Antibody Fv design against a Microvirga HMA domain-containing protein

This site on the HMA domain-containing protein from Microvirga poses a mixed chemical problem. A short helical stretch presents charged, polar and aliphatic side chains beside a phenylalanine. The C-terminal tail is largely nonpolar, but also offers backbone groups that need hydrogen-bond partners. A binder has to cover the greasy surfaces without stranding the polar ones.

Target sequence: MHLFHVPGLTCGGCLGFVTRALHGIDPAAHIEADLPARTIRVISARFESALLRALRDAGYAAAPVLQPWG

Starting Fv: VH: EVKLEESGGGLVQPGGSMKLSCVASRFEFSKMYINWVRQSPEKGLEWVAQIQSKSKNYATHYAESVKGRFTISRDDSKSSVYLQMNNLRAEDTGIYYCTGGNFANWGQGTLVTVSA VL: DIVMTQAAPSVPVTPGESVSISCRSSKSVVRSDGTIMLYWFLQRPGQSPQLLIYRAEYRLSGVPDRFSGSGSGTAFTLRISRVEAEDVGVYYCMQNLEPPYTFGAGTKLELK

Structure prediction before any mutation:
């Protein structure tokens, strides 16, 4: 499970594009968004780096949210 | 915004004991891993100990230099972490920081001086 | 233990210049999931360390975009564009892959 901050995630339409980009590399991925926080929660078997690259390639800068565990 | 605050430092003789406390505010403390990191002119920043969350069964790790002498513990109901330091040595002198949130949050530090 | 080496103990800089600070690890700090467990901190005079960059390249919220991190494997760079007076202090790299978590000795950034 991954948590990303996506500054460009400003609306529901943007979430549609983000979801499509991630499903391009993992069709089974589950995505939940918090639009006010501009974050997404992604459940995927793919590496974090692959998910971040897919978002970047779709035009969305993204960073992993630093979790309190670690 | 998470705030961490250390306390309990001071002057102690070699062989003595001291207990440091770290209190957290405004965060889901129970999910947080907490580390103690100390700083001295001679060794710079030196990680000392970690305690993990309840979901990790409060697993602990220690730097080799403090194993057997220091014990890290936590009380989630008080949003607190403790460092019990026994058999203190001169080389344990330094500023002790409590840090959490994956090293994103640091307290102000508490000075521990071990001197005869 | 993973040894973190910052070869330069200090770097003098004129305000407005750009600077790079290097860090090397004695072995790879890449976790099994591909995550690079390399962190950068700034300690300003009289203050606690503050996290700037996590996972080699990601800025913590509130860190100005003139700070950027790069590198992989065992070699890492922190770049500061257009240095300001508030950037003065000691910069540390740290590996967060495995205990004992280890810091570099620091690189002091000083204004000329």
């Amino acid at each position: 499970m991954h948590l990303f901050h996506v500054p460009g995630l400003t609306c529901g339409g943007c979430l549609g594009f983000v979801t499509r980009a991630l499903h391009g590399i993992d069709p089974a991925a589950h995505i939940e968004a918090d639009l006010p926080a501009r974050t997404i929660r992604v459940i995927s078997a793919r590496f974090e780096s692959a998910l971040l690259r897919a978002l970047r390639d779709a035009g969305y800068a993204a960073a992993p949210v630093l979790q309190p565990w670690g | 915004e998470v705030k961490l605050e250390e306390s309990g430092g001071g002057l102690v003789q070699p062989g003595g004991s001291m207990k440091l406390s770290c209190v957290a505010s405004r965060f889901e403390f129970s999910k947080m891993y907490i580390n103690w990191v100390r700083q001295s002119p001679e060794k710079g920043l030196e990680w000392v100990a970690q305690i993990q969350s309840k979901s990790k069964n409060y697993a602990t790790h220690y730097a080799e230099s403090v194993k057997g002498r220091f014990t890290i513990s936590r009380d989630d109901s008080k949003s607190s972490v403790y460092l019990q330091m026994n058999n203190l040595r001169a080389e344990d002198t330094g500023i002790y920081y409590c840090t959490g949130g994956n090293f994103a949050n640091w307290g102000q530090g508490t000075l521990v001086t071990v001197s005869a | 233990d993973i040894v973190m080496t910052q070869a330069a103990p200090s770097v003098p800089v004129t305000p407005g210049e750009s600077v790079s600070i290097s860090c090397r690890s004695s072995k790879s700090v890449v976790r099994s999931d591909g995550t690079i467990m390399l962190y950068w901190f700034l300690q300003r005079p009289g203050q606690s360390p503050q996290l700037l960059i996590y996972r080699a390249e990601y800025r913590l919220s509130g860190v100005p975009d003139r700070f950027s991190g790069s590198g992989s494997g065992t070699a890492f760079t922190l770049r500061i564009s257009r240095v300001e007076a508030e950037d003065v202090g000691v910069y540390y790299c740290m590996q967060n892959l495995e205990p004992p978590y280890t810091f570099g000795a620091g690189t002091k950034l000083e204004l000329k």

All structures and binding effects described here were computed, not measured. Numbering is sequential along each chain; binder residues carry VH or VL, and unprefixed residues belong to the target.

In the starting model, VH held the end of the tail. VH M32 lay against P68, VH Y33 made a backbone hydrogen bond with P68 and touched W69 and G70, and VH N102 contacted L66 and G70 while bonding to the Q67 backbone. VL Y54 and VL Y58 covered the stretch from A63 to L66, VL R55 formed a salt bridge with E48, and VL D33 rested on F47. Each trial was compared with the reference, the best design up to that point.

Trial 1 made the framework substitution VL Y54F, and predicted binding was essentially unchanged. The tyrosine had hydrogen-bonded to the P64 backbone and lain against P64 and L66, whereas phenylalanine kept only the L66 contact. The hydroxyl therefore seemed to contribute little net benefit. The starting design remained the reference.

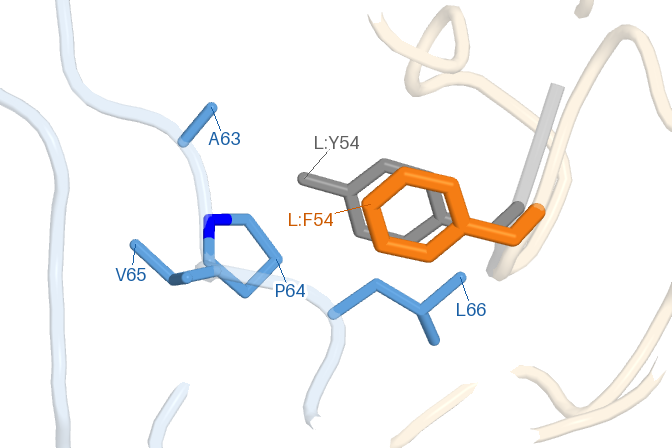
VL Y54F beside A63, P64, V65 and L66, with the old side chain gray, the new one orange and target residues blue. The close-ups each come from a single predicted structure, whose polar contacts are dashed; the description keeps to bonds found in a majority of the models.

Trial 2 introduced VL G34E in CDR-L1, and the modelled interface improved greatly. Glycine had only grazed F47. Glutamate lay against that ring and hydrogen-bonded to S49, probably suiting the spot because its methylenes can cover an aromatic surface while its carboxylate accepts a bond from serine. This design became the reference.

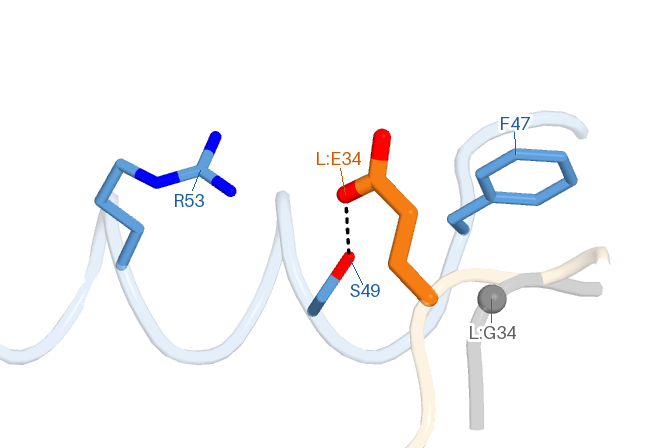
VL G34E with F47, S49 and R53.

Trial 3 combined VH Q52R + VL R55K, which the calculation neither favored nor disfavored. Neither residue at VH 52, in CDR-H2, held a steady contact. In CDR-L2, lysine preserved the E48 salt bridge but gave up the arginine's contact with P64 and its bond to the G70 backbone, suggesting that the charge mattered most. Neither substitution was kept.

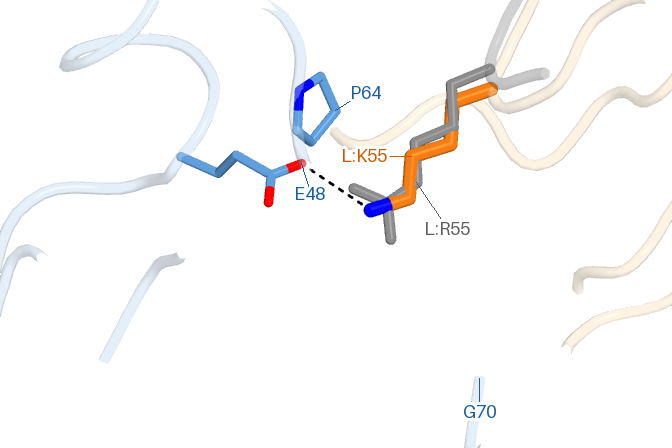
VL R55K with E48, P64 and G70.

In trial 4, VL E34P was predicted to impair binding. Proline still touched F47 but could not hydrogen-bond to S49. Covering the ring was apparently only part of the glutamate's value, although proline may also have constrained the loop. Glutamate stayed.

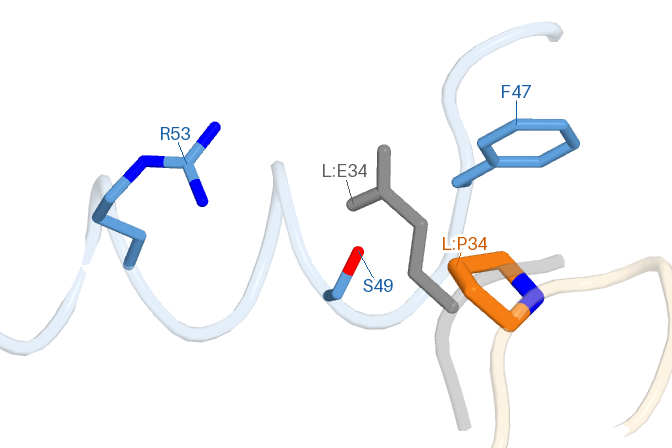
VL E34P with F47, S49 and R53.

Trial 5 tested VH Y33H in CDR-H1, and the modelled interaction got weaker. Tyrosine had supplied a backbone bond to P68 and contact with W69; histidine touched only G70, which VH N102 ceased to contact. Since a side-chain change cost a backbone bond, the tail had probably shifted. The substitution was dropped.

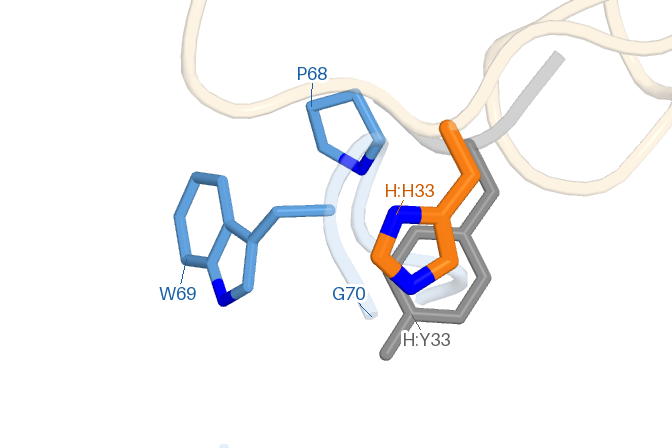
VH Y33H with P68, W69 and G70.

Trial 6, VL Y58L + VL L60V, was strongly disfavored by the calculation. In CDR-L2, the tyrosine had covered A63 and P64, while the leucine had only brushed L66. The variant could not be placed reliably on the target, so its contacts were unknown. Losing a flat ring against proline is a plausible cause, but the two effects could not be separated. The reference stood.

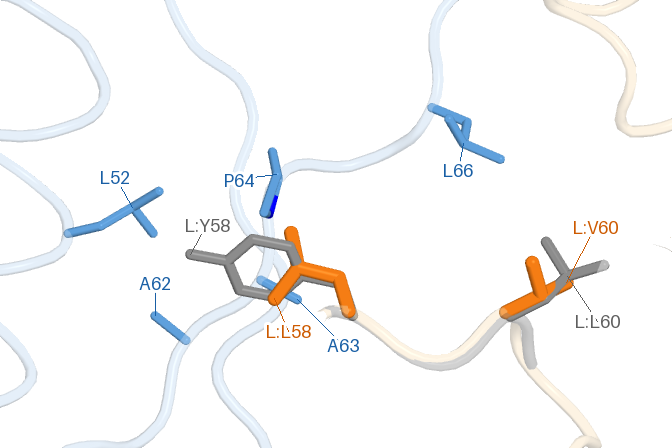
VL Y58L + VL L60V laid onto the earlier design's pose, with L52, A62, A63, P64 and L66.

With VL T35I + VL M37R + VL Y58F in trial 7, predicted binding stayed about level. In CDR-L1, isoleucine turned a marginal touch on E48 into a full contact, and VL 37 stayed clear of the target. Phenylalanine retained A63 and P64 and added L52, a natural partner for a nonpolar ring. VH N35 gained a bond to the G70 backbone, but VL D33 left F47. Gains and losses may have cancelled, and nothing was carried forward.

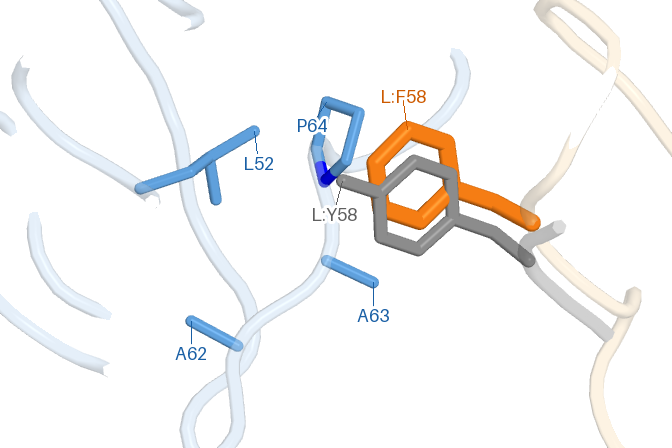
VL Y58F with L52, A62, A63 and P64.

Trial 8 brought together VH Y33G + VH Q52R + VL Y58F and was predicted to improve binding. With glycine at VH 33, the backbone bond moved from P68 to W69. The arginine, unlike the glutamine it replaced, contacted W69 and G70 and bonded to the G70 backbone, and the phenylalanine again reached L52. VH Q50 also met W69, and VH S53 gained contact and a backbone bond with G70, which VH N102 released.

Removing the tyrosine may have let the tail settle against CDR-H2, which would explain why the same arginine had found no partner in trial 3. No substitution was isolated, and all three entered the new reference.

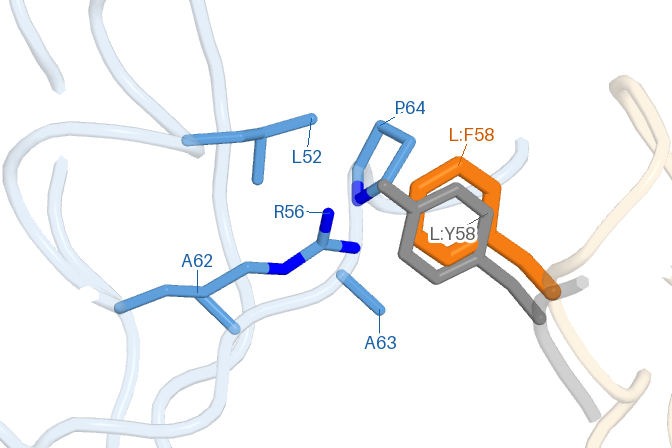
VL Y58F with L52, R56, A62, A63 and P64.

In trial 9, VH M32T + VH R52D + VL E34W made the modelled interaction much weaker, and no dependable binding pose emerged. The methionine had only skimmed W69 and G70, but the arginine had held the tail's end and the glutamate had engaged F47 and S49. Aspartate might be repelled by the terminal carboxylate of G70, and tryptophan cannot mimic glutamate's hydrogen bonding. Either could have contributed; the set was discarded.

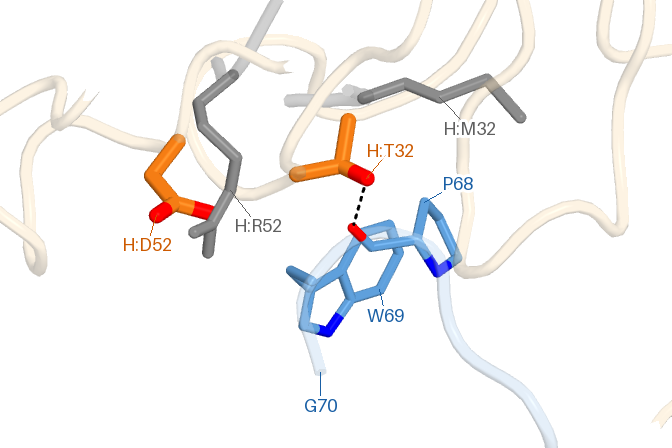
VH M32T + VH R52D with P68, W69 and G70.

Trial 10 tried VH S53R + VL D33E + VL E57L, and the modelled interface deteriorated sharply. Arginine touched W69 but lost the serine's contact and backbone bond with G70. VH G33, VH Q50 and VH R52 all lost their hold on W69. The longer acid at VL 33 no longer rested on F47, and leucine at VL 57 removed a salt bridge with R56. With losses in three regions, no single cause stood out, and the reference was retained.

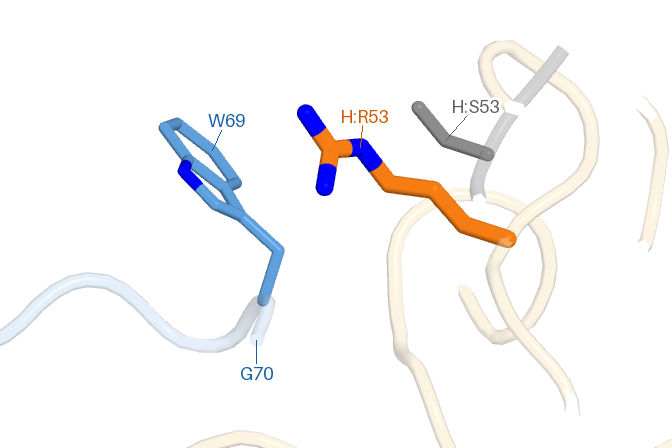
VH S53R with W69 and G70.

The calculation disfavored VH R52S + VH K56L + VL T35N in trial 11. Serine hardly reached W69 and replaced none of the arginine's grip on G70. Leucine contacted W69 where lysine had grazed G70, and VL 35 remained marginal to E48. Hydrogen bonds rearranged: VH G33 gained P68, VH Q50 gained G70, and VH S53 switched from G70 to W69, while VH Q50 lost its W69 contact. The new bonds apparently did not make up for the old arrangement, and the variant was set aside.

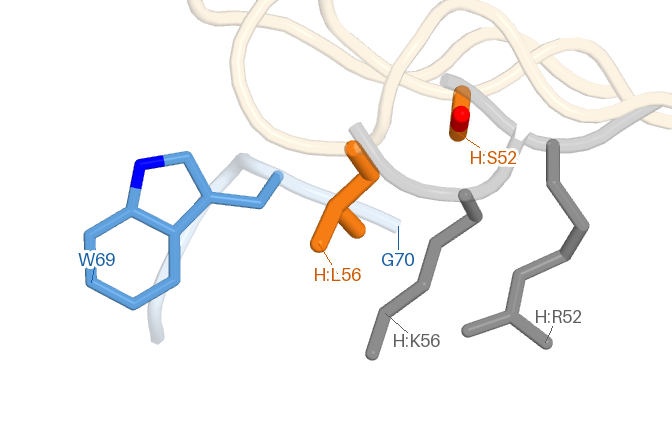
VH R52S + VH K56L with W69 and G70.

Trial 12, VH S53L + VH G101V + VL R55T, was predicted to impair binding severely. Leucine touched G70 without the serine's backbone bond, and threonine abolished the E48 salt bridge. In CDR-H3, valine contacted G70 where glycine had skimmed W69. VH F27 picked up P68 and VH N102 picked up Q67, but the three W69 interactions lost in trial 10 disappeared again. Trading polar anchors for packing may have been the cost. None of the substitutions was adopted.

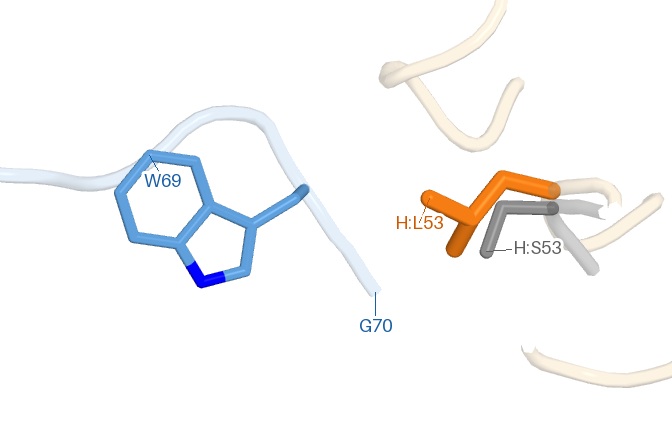
VH S53L with W69 and G70.

For trial 13, VH N102M + VL E34L was heavily disfavored by the calculation. The asparagine had lain against L66 and bonded to the Q67 backbone, and the glutamate had bonded to S49 beside F47. The variant's pose was too uncertain to read. Both replacements exchanged a hydrogen-bonding side chain for a nonpolar one, a likely but unproven explanation. The reference was unchanged.

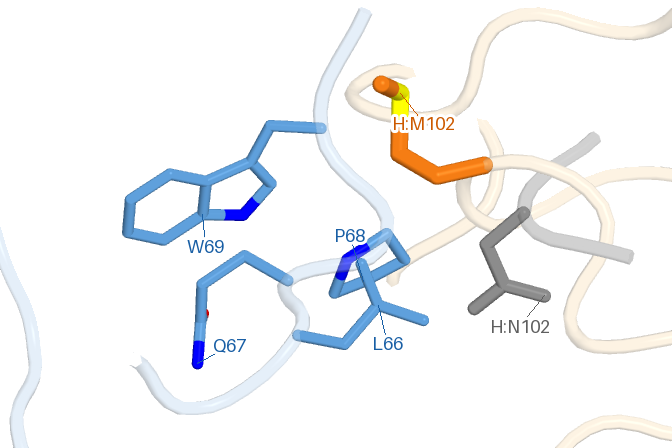
VH N102M with L66, Q67, P68 and W69.

Trial 14 paired VH G101I + VL Y54F, and the modelled interaction got stronger. Isoleucine placed a branched hydrocarbon against P68, where glycine had offered only a slight touch on W69. Phenylalanine gave up the P64 backbone bond but contacted both P64 and L66. W69 left VH G33, VH Q50 and VH R52, as in trials 10 and 12, but here found VH E28 and VH K31 in CDR-H1, and VH K31 also made a backbone bond with G70.

The neutral result for VL Y54F in trial 1 hints that the isoleucine mattered more, though the background had since changed. Both substitutions went into the new reference.

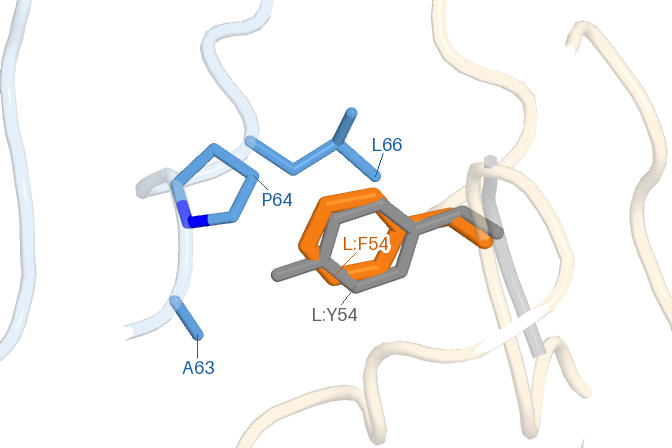
VL Y54F with A63, P64 and L66.

In trial 15, VH K31V + VL E34Y + VL Y39V caused the modelled interface to deteriorate. Valine at VH 31 preserved the lysine's interactions with W69 and G70. Tyrosine kept F47 but lost the S49 bond, as proline had, and VL 39 lost its faint touch on L66. VL R55 gained P64, but VH E28 and VH M32 left W69, and VH N102 no longer packed against Q67. The missing bond and a looser tail could both have counted, and the changes were not kept.

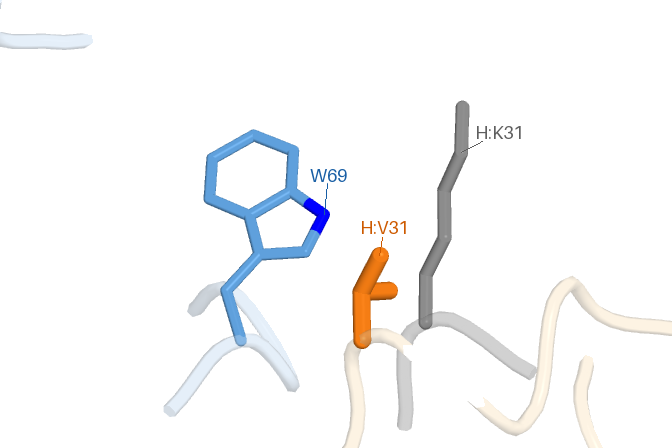
VH K31V with W69.

Trial 16 made VH K56R + VL P99R, with no appreciable change in predicted binding. Arginine touched G70 just as lysine had, conserving the charge, and VL 99 in CDR-L3 had no steady contact in either form. The reference stayed in place.

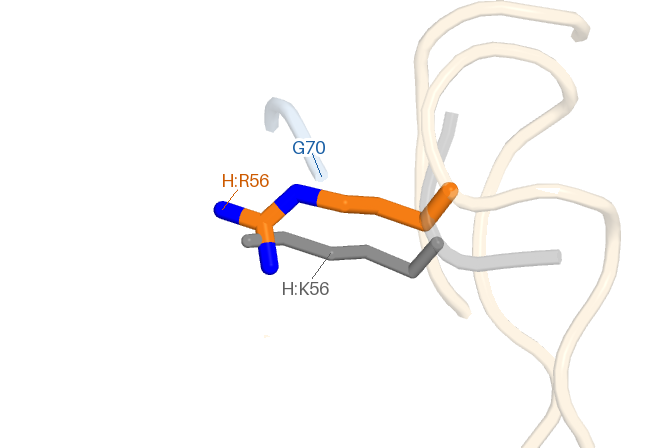
VH K56R with G70.

In trial 17, VH K31V + VL E57D + VL F58D was predicted to impair binding greatly, and the model gave no trustworthy pose. Valine at VH 31 had kept the lysine's contacts in trial 15, and VL E57 had no steady partner in this reference. Suspicion therefore fell on replacing the ring over L52, A63 and P64 with a charged aspartate, although that substitution was not tested alone. The variant was rejected.

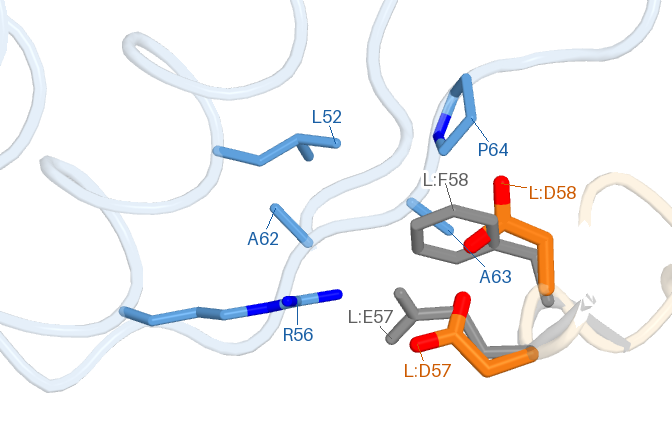
VL F58D + VL E57D laid onto the earlier design's pose, with L52, R56, A62, A63 and P64.

The best design overall came from trial 14 and carried VH Y33G + VH Q52R + VH G101I + VL G34E + VL Y54F + VL Y58F. Its predicted binding was far better than that of the starting Fv, with moderate confidence in the modelled interface.

Final Fv: VH: EVKLEESGGGLVQPGGSMKLSCVASRFEFSKMGINWVRQSPEKGLEWVAQIRSKSKNYATHYAESVKGRFTISRDDSKSSVYLQMNNLRAEDTGIYYCTGINFANWGQGTLVTVSA VL: DIVMTQAAPSVPVTPGESVSISCRSSKSVVRSDETIMLYWFLQRPGQSPQLLIFRAEFRLSGVPDRFSGSGSGTAFTLRISRVEAEDVGVYYCMQNLEPPYTFGAGTKLELK

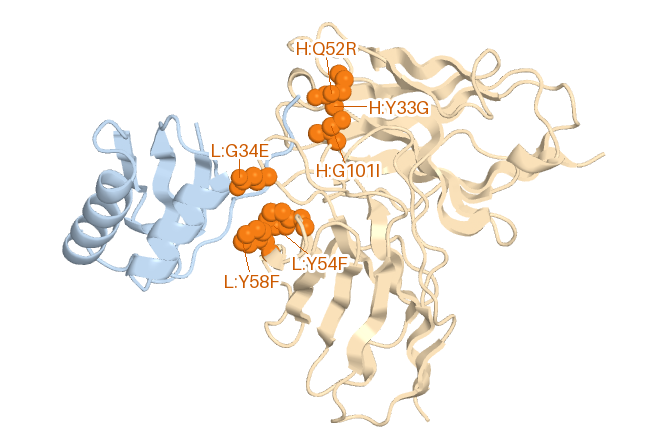
The whole final complex, with the target pale blue, the binder pale orange and side chains that differ from the start as orange spheres.

The predictions favor a binder that joins polar anchors on the helix to nonpolar cover along the tail. The clearest preference is for glutamate at VL 34, lying on F47 and bonding to S49, with VL D33 alongside. E48 appears to want a cation at VL 55, either arginine or lysine. Aromatic rings at VL 54 and VL 58 suit the surface formed by L52, A63, P64 and L66, and need no hydroxyl.

At the tail's end, the favored arrangement has VH N102 bonding to the Q67 backbone, VH I101 against P68, and VH E28, VH K31 and VH M32 around W69. Glycine at VH 33, arginine at VH 52 and serine at VH 53 all hydrogen-bond to G70. These preferences rest mostly on combined substitutions, and the tail changed partners readily.

The calculations argue against proline or glycine at VL 34, and against histidine in place of the original tyrosine at VH 33. More tentatively, they advise avoiding large hydrophobes at VL 34, a nonaromatic residue at VL 58, bulk at VH 53, loss of the positive charge at VH 52 or VL 55, and a nonpolar replacement for VH N102.